A protein surface that sets aromatic rings among charged and polar groups poses a double problem: a binder must cover the rings while giving the polar groups partners as good as the water it displaces. The site considered here was such a surface, formed by helices and adjoining loops of a ribosomal protein eL8/eL30/eS12/Gadd45 domain-containing protein from the Terrabacteria group. The binder was a nanobody of 113 residues.

Target sequence: MDRILSNLGLAKRSGKIVSGAEMVIEGLRNNTVYLVFLASDTEKNTTKRISDKTTFYEVSLNKNYTSNDLSQAIGGKNVHVIGIMDRGFAKLLKE

Starting nanobody: EVQLVESGGGVVQPGGSLRLSCVASRIISSLKFIAWYRQTPGNQRDWLATINSGGSTMYADSVKGRFTVSRDNAKNTVYLQMNSLRPEDTALYYCRDPKGKYWGQGTLVTVSS

Modelled complex:
């Protein structure tokens, strides 16, 4: 299917992601998250919160996928925020 | 690796103020981020605030409005100004580069009557 979503699933199976706003924000603060996916259908307050922090910490933000897309890719439910915890996967997922 | 040294801790009454210093062994302008944390015995270190190289700041909700981070590149120093101190602010305070793995000795702040 979509190469990005397929590779996101691989990153999940490799133990190289965190999900959820709080886990991702913690990873931004501690420099353990190198790329963030934010579901395009996320509510305004969460969207602002994540966007402001990724801008502040200078971490790339992908907003191209819905919650359904992200959830299916990693085998989760209601997934809105994913952090990539590996530099290699982050590079792969940006292309 | 840039070494950061905390100082300025002490004993202060509730409602009081204290300014902590974080002095770098090298020029702090080369560090994108400097962050303050605190720790009570038996607990993990809690993030308090981050300042970037441009002087923009972010704060934990628990300290927003009471604590202010600033930097003085000429003195290679970052400050944590703590106002309206409460007993729950009693902790060992650290500053660090979040990208590094270095933790200093910290500086102890005790808020008690």

All structures and binding effects described here were computed, and none is an experimental finding. Residues are numbered sequentially along each chain, without an antibody numbering scheme. Each variant was made from the best design so far, the incumbent, and its replacements were carried forward only if it took that design's place.

## Variant 1: Thr50 to Asp

Changing the binder's Thr50 to Asp resulted in a predicted loss of binding. In the second binding loop, CDR2, threonine lay against target Phe56 and hydrogen-bonded to target Tyr57. Aspartate kept both interactions, so the penalty may have come from partly burying a charge beside the rings.

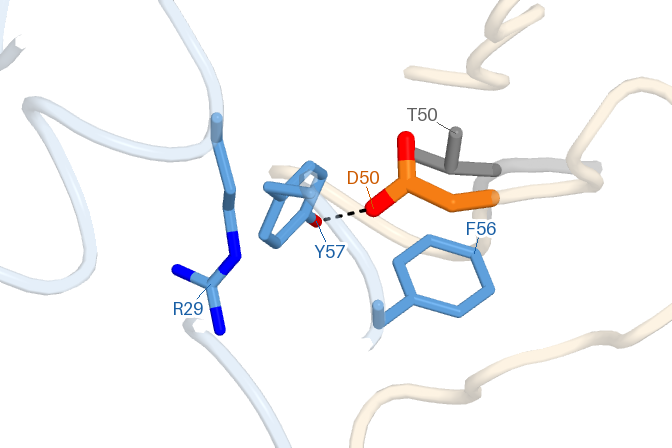
Thr50 to Asp, with the old side chain in gray, the new one in orange and target Arg29, Phe56 and Tyr57 in blue. Dashes in these pictures mark polar contacts in a single prediction; the text follows the consensus of the predictions, so the two can differ.

## Variant 2: Thr50 to Arg, Pro98 to Ser

The variant with Thr50 to Arg and Pro98 to Ser fell far short of the incumbent in predicted binding. It could not be placed reliably on the target. Arginine may have been too long for the threonine's position, but the effect could not be separated from losing the CDR3 proline, which had grazed target Arg29, Asn30 and Asn31.

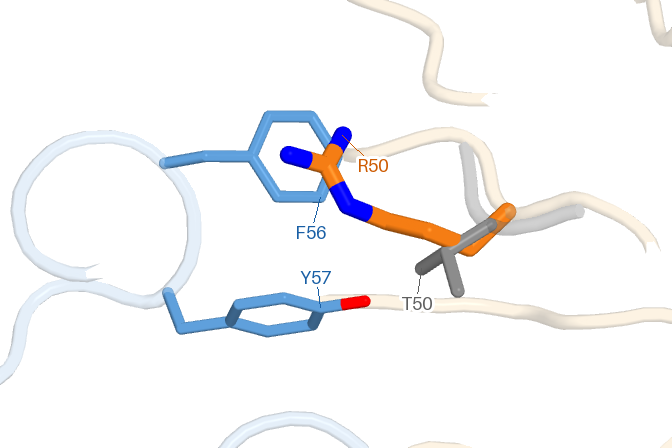
Thr50 to Arg, laid onto the incumbent's pose beside target Phe56 and Tyr57.

## Variant 3: Met58 to Phe, Pro98 to Leu

With Met58 to Phe and Pro98 to Leu applied, modelled binding was greatly reduced. The CDR2 methionine had rested on target Lys53 and Phe56, where a rigid ring might fit less easily. No dependable bound structure emerged, however, and neither replacement could be blamed alone.

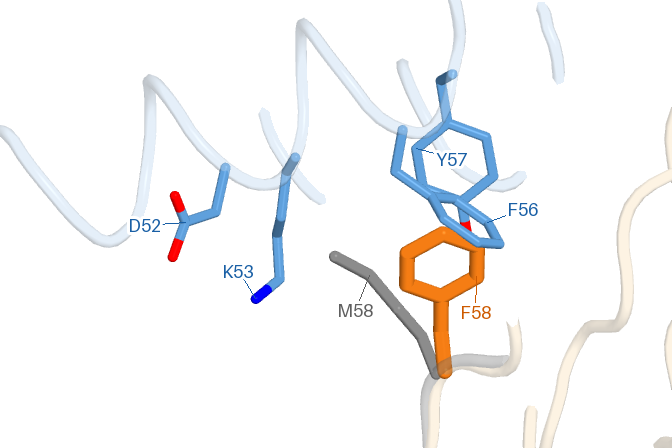
Met58 to Phe, laid onto the incumbent's pose beside target Asp52, Lys53, Phe56 and Tyr57.

## Variant 4: Thr50 to Ser, Lys99 to Met

Taking on Thr50 to Ser and Lys99 to Met lowered the binder's computed affinity. Serine preserved the threonine's contacts, and methionine in CDR3 met target Asn31 as lysine had. Elsewhere, binder Lys32 exchanged its salt bridge with target Glu58 for a hydrogen bond to that residue's backbone. This exchange, or the missing threonine methyl group, may have been the cost.

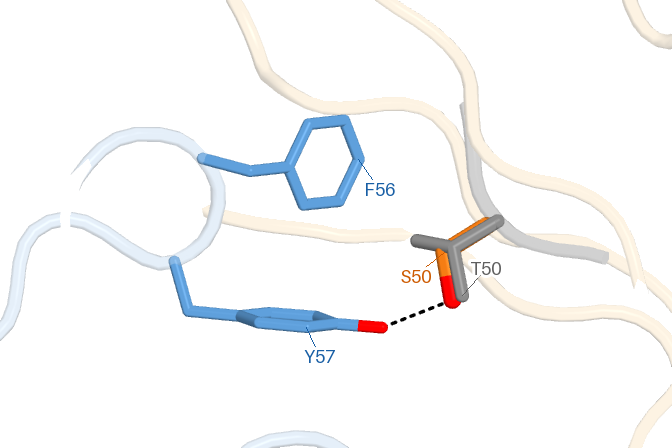
Thr50 to Ser beside target Phe56 and Tyr57.

## Variant 5: Phe33 to Leu

The Phe33 to Leu variant underperformed the incumbent in predicted binding. The CDR1 phenylalanine had spanned target Phe56 and Tyr57, whereas leucine reached Tyr57 and Asn31. The binder also lost the Lys32 salt bridge and the Thr50 hydrogen bond, suggesting that the ring helped to position its neighbors.

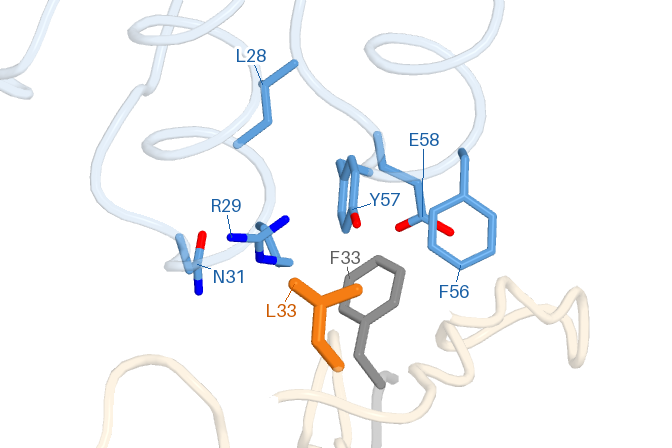
Phe33 to Leu among target Asn31, Phe56, Tyr57 and Glu58.

## Variant 6: Met58 to Glu, Pro98 to Leu

With Met58 to Glu and Pro98 to Leu applied, predicted binding was enhanced, and this variant became the incumbent. The binder's new Glu58 retained the methionine's packing, formed salt bridges with target Arg29 and Lys53, and hydrogen-bonded to target Tyr57. Leu98 settled against target Arg29, Asn30, Asn31 and Tyr57, although binder Lys99 loosened from Asn31.

The same leucine had accompanied phenylalanine in variant 3, so glutamate was clearly the preferred of those two residues at position 58, probably through charge complementarity. Leucine's own contribution was not isolated.

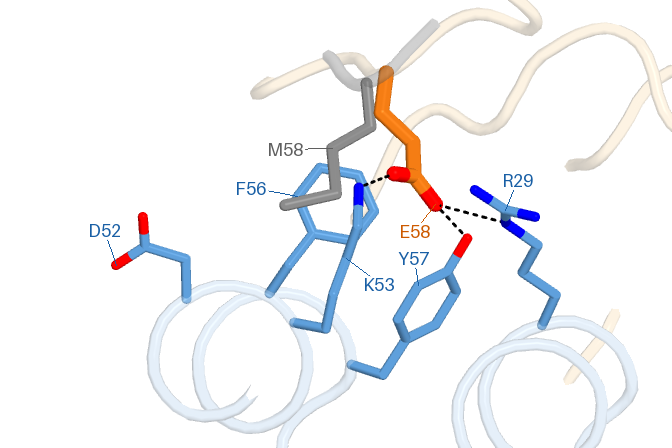
Met58 to Glu among target Arg29, Lys53, Phe56 and Tyr57.

## Variant 7: Ser56 to Thr, Leu98 to Gly

Changing Ser56 to Thr and Leu98 to Gly brought a loss of modelled binding. Threonine in CDR2 lay on target Phe56 as serine had, but glycine only brushed the stretch from target Arg29 to Asn31. The lost leucine packing was the likelier cause, despite a hydrogen bond gained between framework Tyr37 and target Asn30.

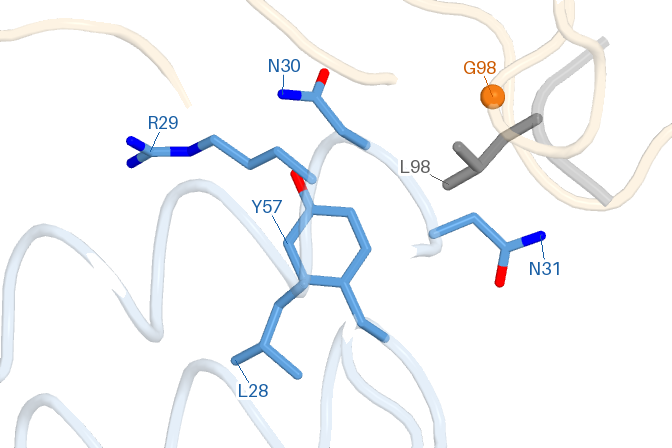
Leu98 to Gly beside target Arg29, Asn30, Asn31 and Tyr57.

## Variant 8: Ser56 to Trp, Arg96 to Ser

The variant with Ser56 to Trp and Arg96 to Ser was predicted to bind far less well than the incumbent. Tryptophan still met target Phe56, while CDR3 lost its light contact with target Asn30 at position 96 and its packing there through Leu98. These modest changes did not explain so large a decline.

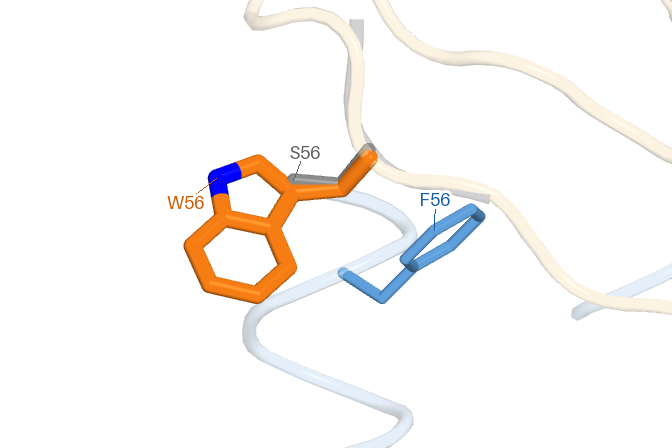
Ser56 to Trp beside target Phe56.

## Variant 9: Ser53 to Leu, Lys99 to Arg

With Ser53 to Leu and Lys99 to Arg in place, computed binding improved, and both replacements were carried forward. Arginine packed against target Asn31 and hydrogen-bonded to the backbone of target Tyr57, residues that lysine had only skimmed. Its branched guanidinium group offered a plausible reason for the gain, since Leu53 in CDR2 made no lasting contact and binder Leu98 gave up much of its packing. An indirect effect of Leu53 remained possible.

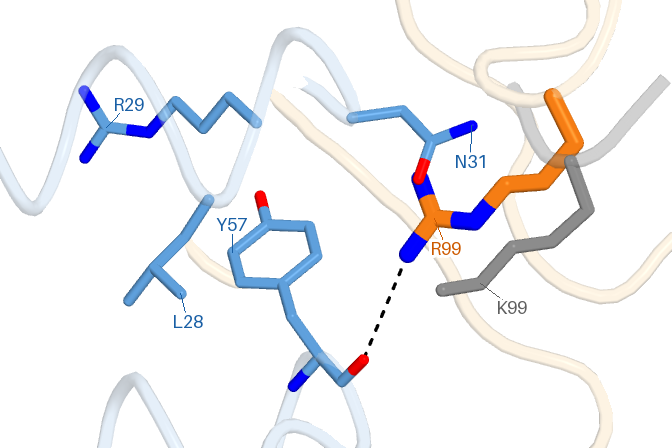
Lys99 to Arg beside target Leu28, Arg29, Asn31 and Tyr57.

## Variant 10: Phe33 to Ile, Asn52 to Asp

Adopting Phe33 to Ile and Asn52 to Asp led to weaker predicted binding. Isoleucine failed to reach target Phe56, and binder Arg99 lost its packing and backbone hydrogen bond. Aspartate in CDR2 stayed against Phe56, putting a charge where a neutral amide had been. New hydrogen bonds from binder Tyr37 and Leu98 apparently did not compensate.

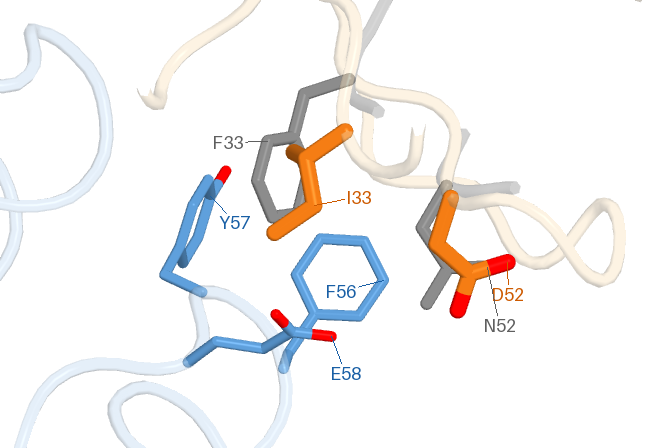
Phe33 to Ile and Asn52 to Asp beside target Phe56, Tyr57 and Glu58.

## Variant 11: Phe33 to Thr, Arg99 to Tyr

The variant with Phe33 to Thr and Arg99 to Tyr trailed the incumbent in modelled binding. Tyrosine kept the bond to the backbone of target Tyr57, though not the packing on Asn31. The small, polar threonine made no stable contact, and the binder's Lys32 salt bridge disappeared, again suggesting a cost for removing the ring.

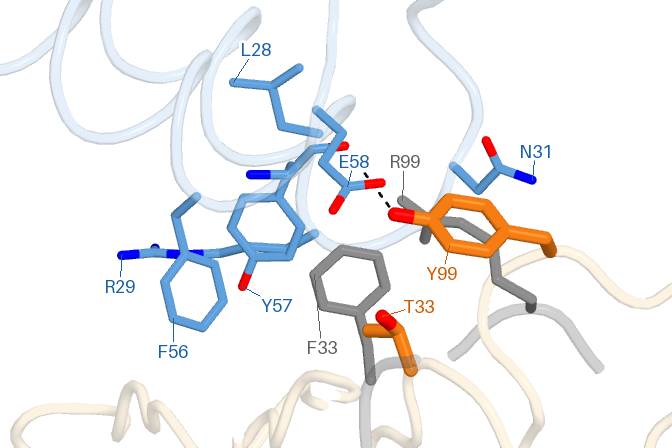
Phe33 to Thr and Arg99 to Tyr among target Asn31, Phe56, Tyr57 and Glu58.

## Variant 12: Ser56 to Asn, Glu58 to Lys

With Ser56 to Asn and Glu58 to Lys applied to the binder, expected affinity was reduced. Lysine found a salt bridge with target Asp52, but forfeited those with Arg29 and Lys53 and the hydrogen bond to Tyr57. The charge reversal was probably a poor trade, although asparagine also drew back from target Phe56.

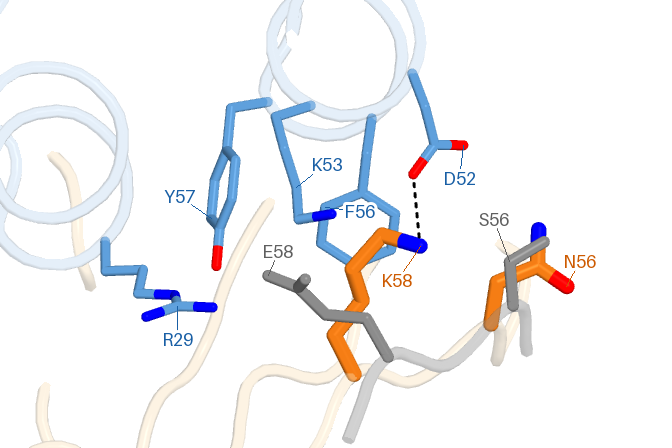
Ser56 to Asn and Glu58 to Lys among target Arg29, Asp52, Lys53, Phe56 and Tyr57.

## Variant 13: Ser56 to Val, Glu58 to Trp

Changing the binder's Ser56 to Val and Glu58 to Trp resulted in a large predicted loss of binding. No trustworthy complex was obtained. Tryptophan could not have supplied the glutamate's salt bridges and may have been too bulky, but a contribution from valine could not be excluded.

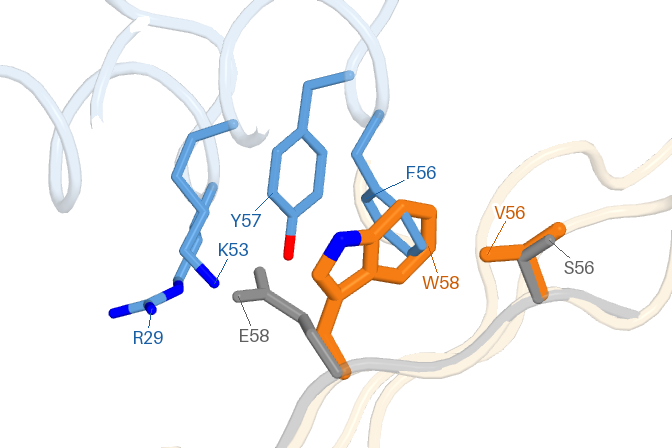
Ser56 to Val and Glu58 to Trp, laid onto the incumbent's pose beside target Arg29, Lys53, Phe56 and Tyr57.

## Variant 14: Phe33 to Ile

The Phe33 to Ile variant underperformed the incumbent in computed binding. Isoleucine held on to target Tyr57 and Glu58 but missed Phe56. Binder Asn52 also left that ring, and Arg99 left target Asn31. This replacement was therefore unfavorable even without its partner from variant 10, presumably because a branched aliphatic group lacked the ring's reach.

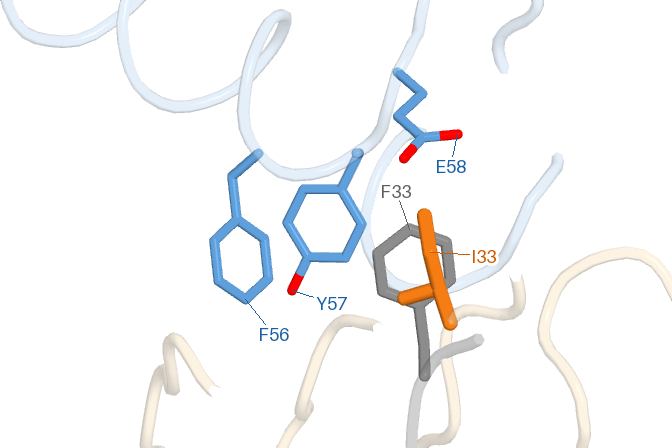
Phe33 to Ile beside target Phe56, Tyr57 and Glu58.

## Variant 15: Leu98 to Arg

With Leu98 to Arg applied, predicted binding was enhanced, giving a new incumbent. Leucine had by this stage only grazed target Arg29, Asn31 and Tyr57. Arginine lay firmly against them and hydrogen-bonded to the backbone of target Leu28. A long chain ending in hydrogen-bond donors seemed to suit this spot well enough to outweigh the loss of binder Arg99's packing and hydrogen bond.

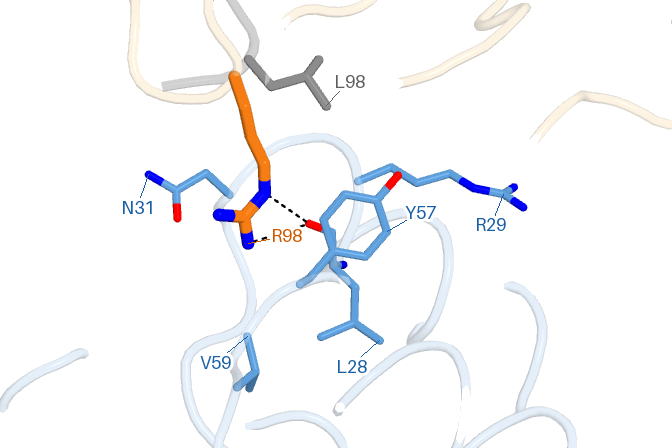
Leu98 to Arg among target Leu28, Arg29, Asn31, Tyr57 and Val59.

## Variant 16: Thr50 to Leu

Taking on Thr50 to Leu caused a large drop in modelled binding. Leucine touched target Phe56 and Tyr57 but had no hydroxyl to bond with the tyrosine, and binder Phe33 lost contact with target Glu58. The missing bond and added bulk probably outweighed a new hydrogen bond from binder Arg98 to target Asn31.

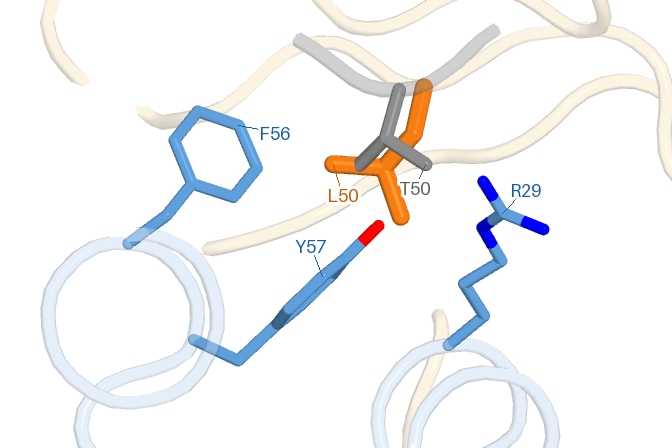
Thr50 to Leu beside target Arg29, Phe56 and Tyr57.

## What the predictions favored

The best design was variant 15, which was predicted to bind far better than the starting nanobody. Its net changes were Ser53 to Leu, Met58 to Glu, Pro98 to Arg and Lys99 to Arg.

Final sequence: EVQLVESGGGVVQPGGSLRLSCVASRIISSLKFIAWYRQTPGNQRDWLATINLGGSTEYADSVKGRFTVSRDNAKNTVYLQMNSLRPEDTALYYCRDRRGKYWGQGTLVTVSS

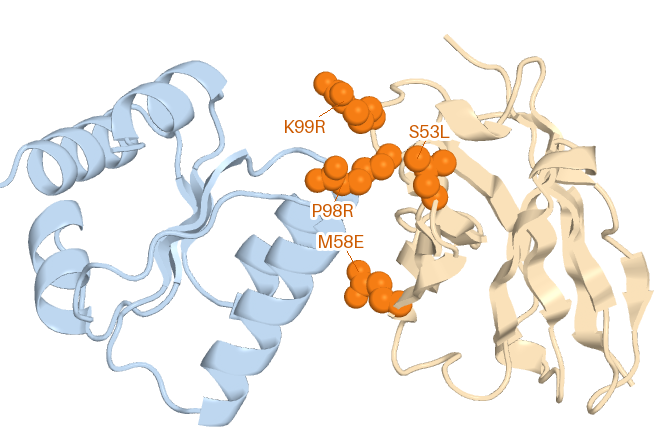
The whole final complex, with the target in pale blue, the binder in pale orange and side chains that differ from the start as orange spheres.

The predictions favored a binder that covered target Phe56 and Tyr57 and satisfied the polar groups around them. At the center, this meant an aromatic ring at binder position 33 and threonine, small and neutral with a hydroxyl, at 50. Around them it meant glutamate at 58 to pair with target Arg29 and Lys53, and arginine at 98 to reach the backbone of target Leu28. Binder Lys32, Trp47 and Asn52 added contacts with target Glu58, Arg29 and Phe56, respectively. The case for binder Leu53 and Arg99 was less certain, since they arrived together and Arg99 ended near the like charge of target Arg87.

The changes to avoid, by these predictions, were a smaller nonaromatic residue at binder position 33 and charge or bulk at 50. On the weaker evidence of paired replacements, so were an aromatic or positive side chain at 58 and the removal of the side chain at 98.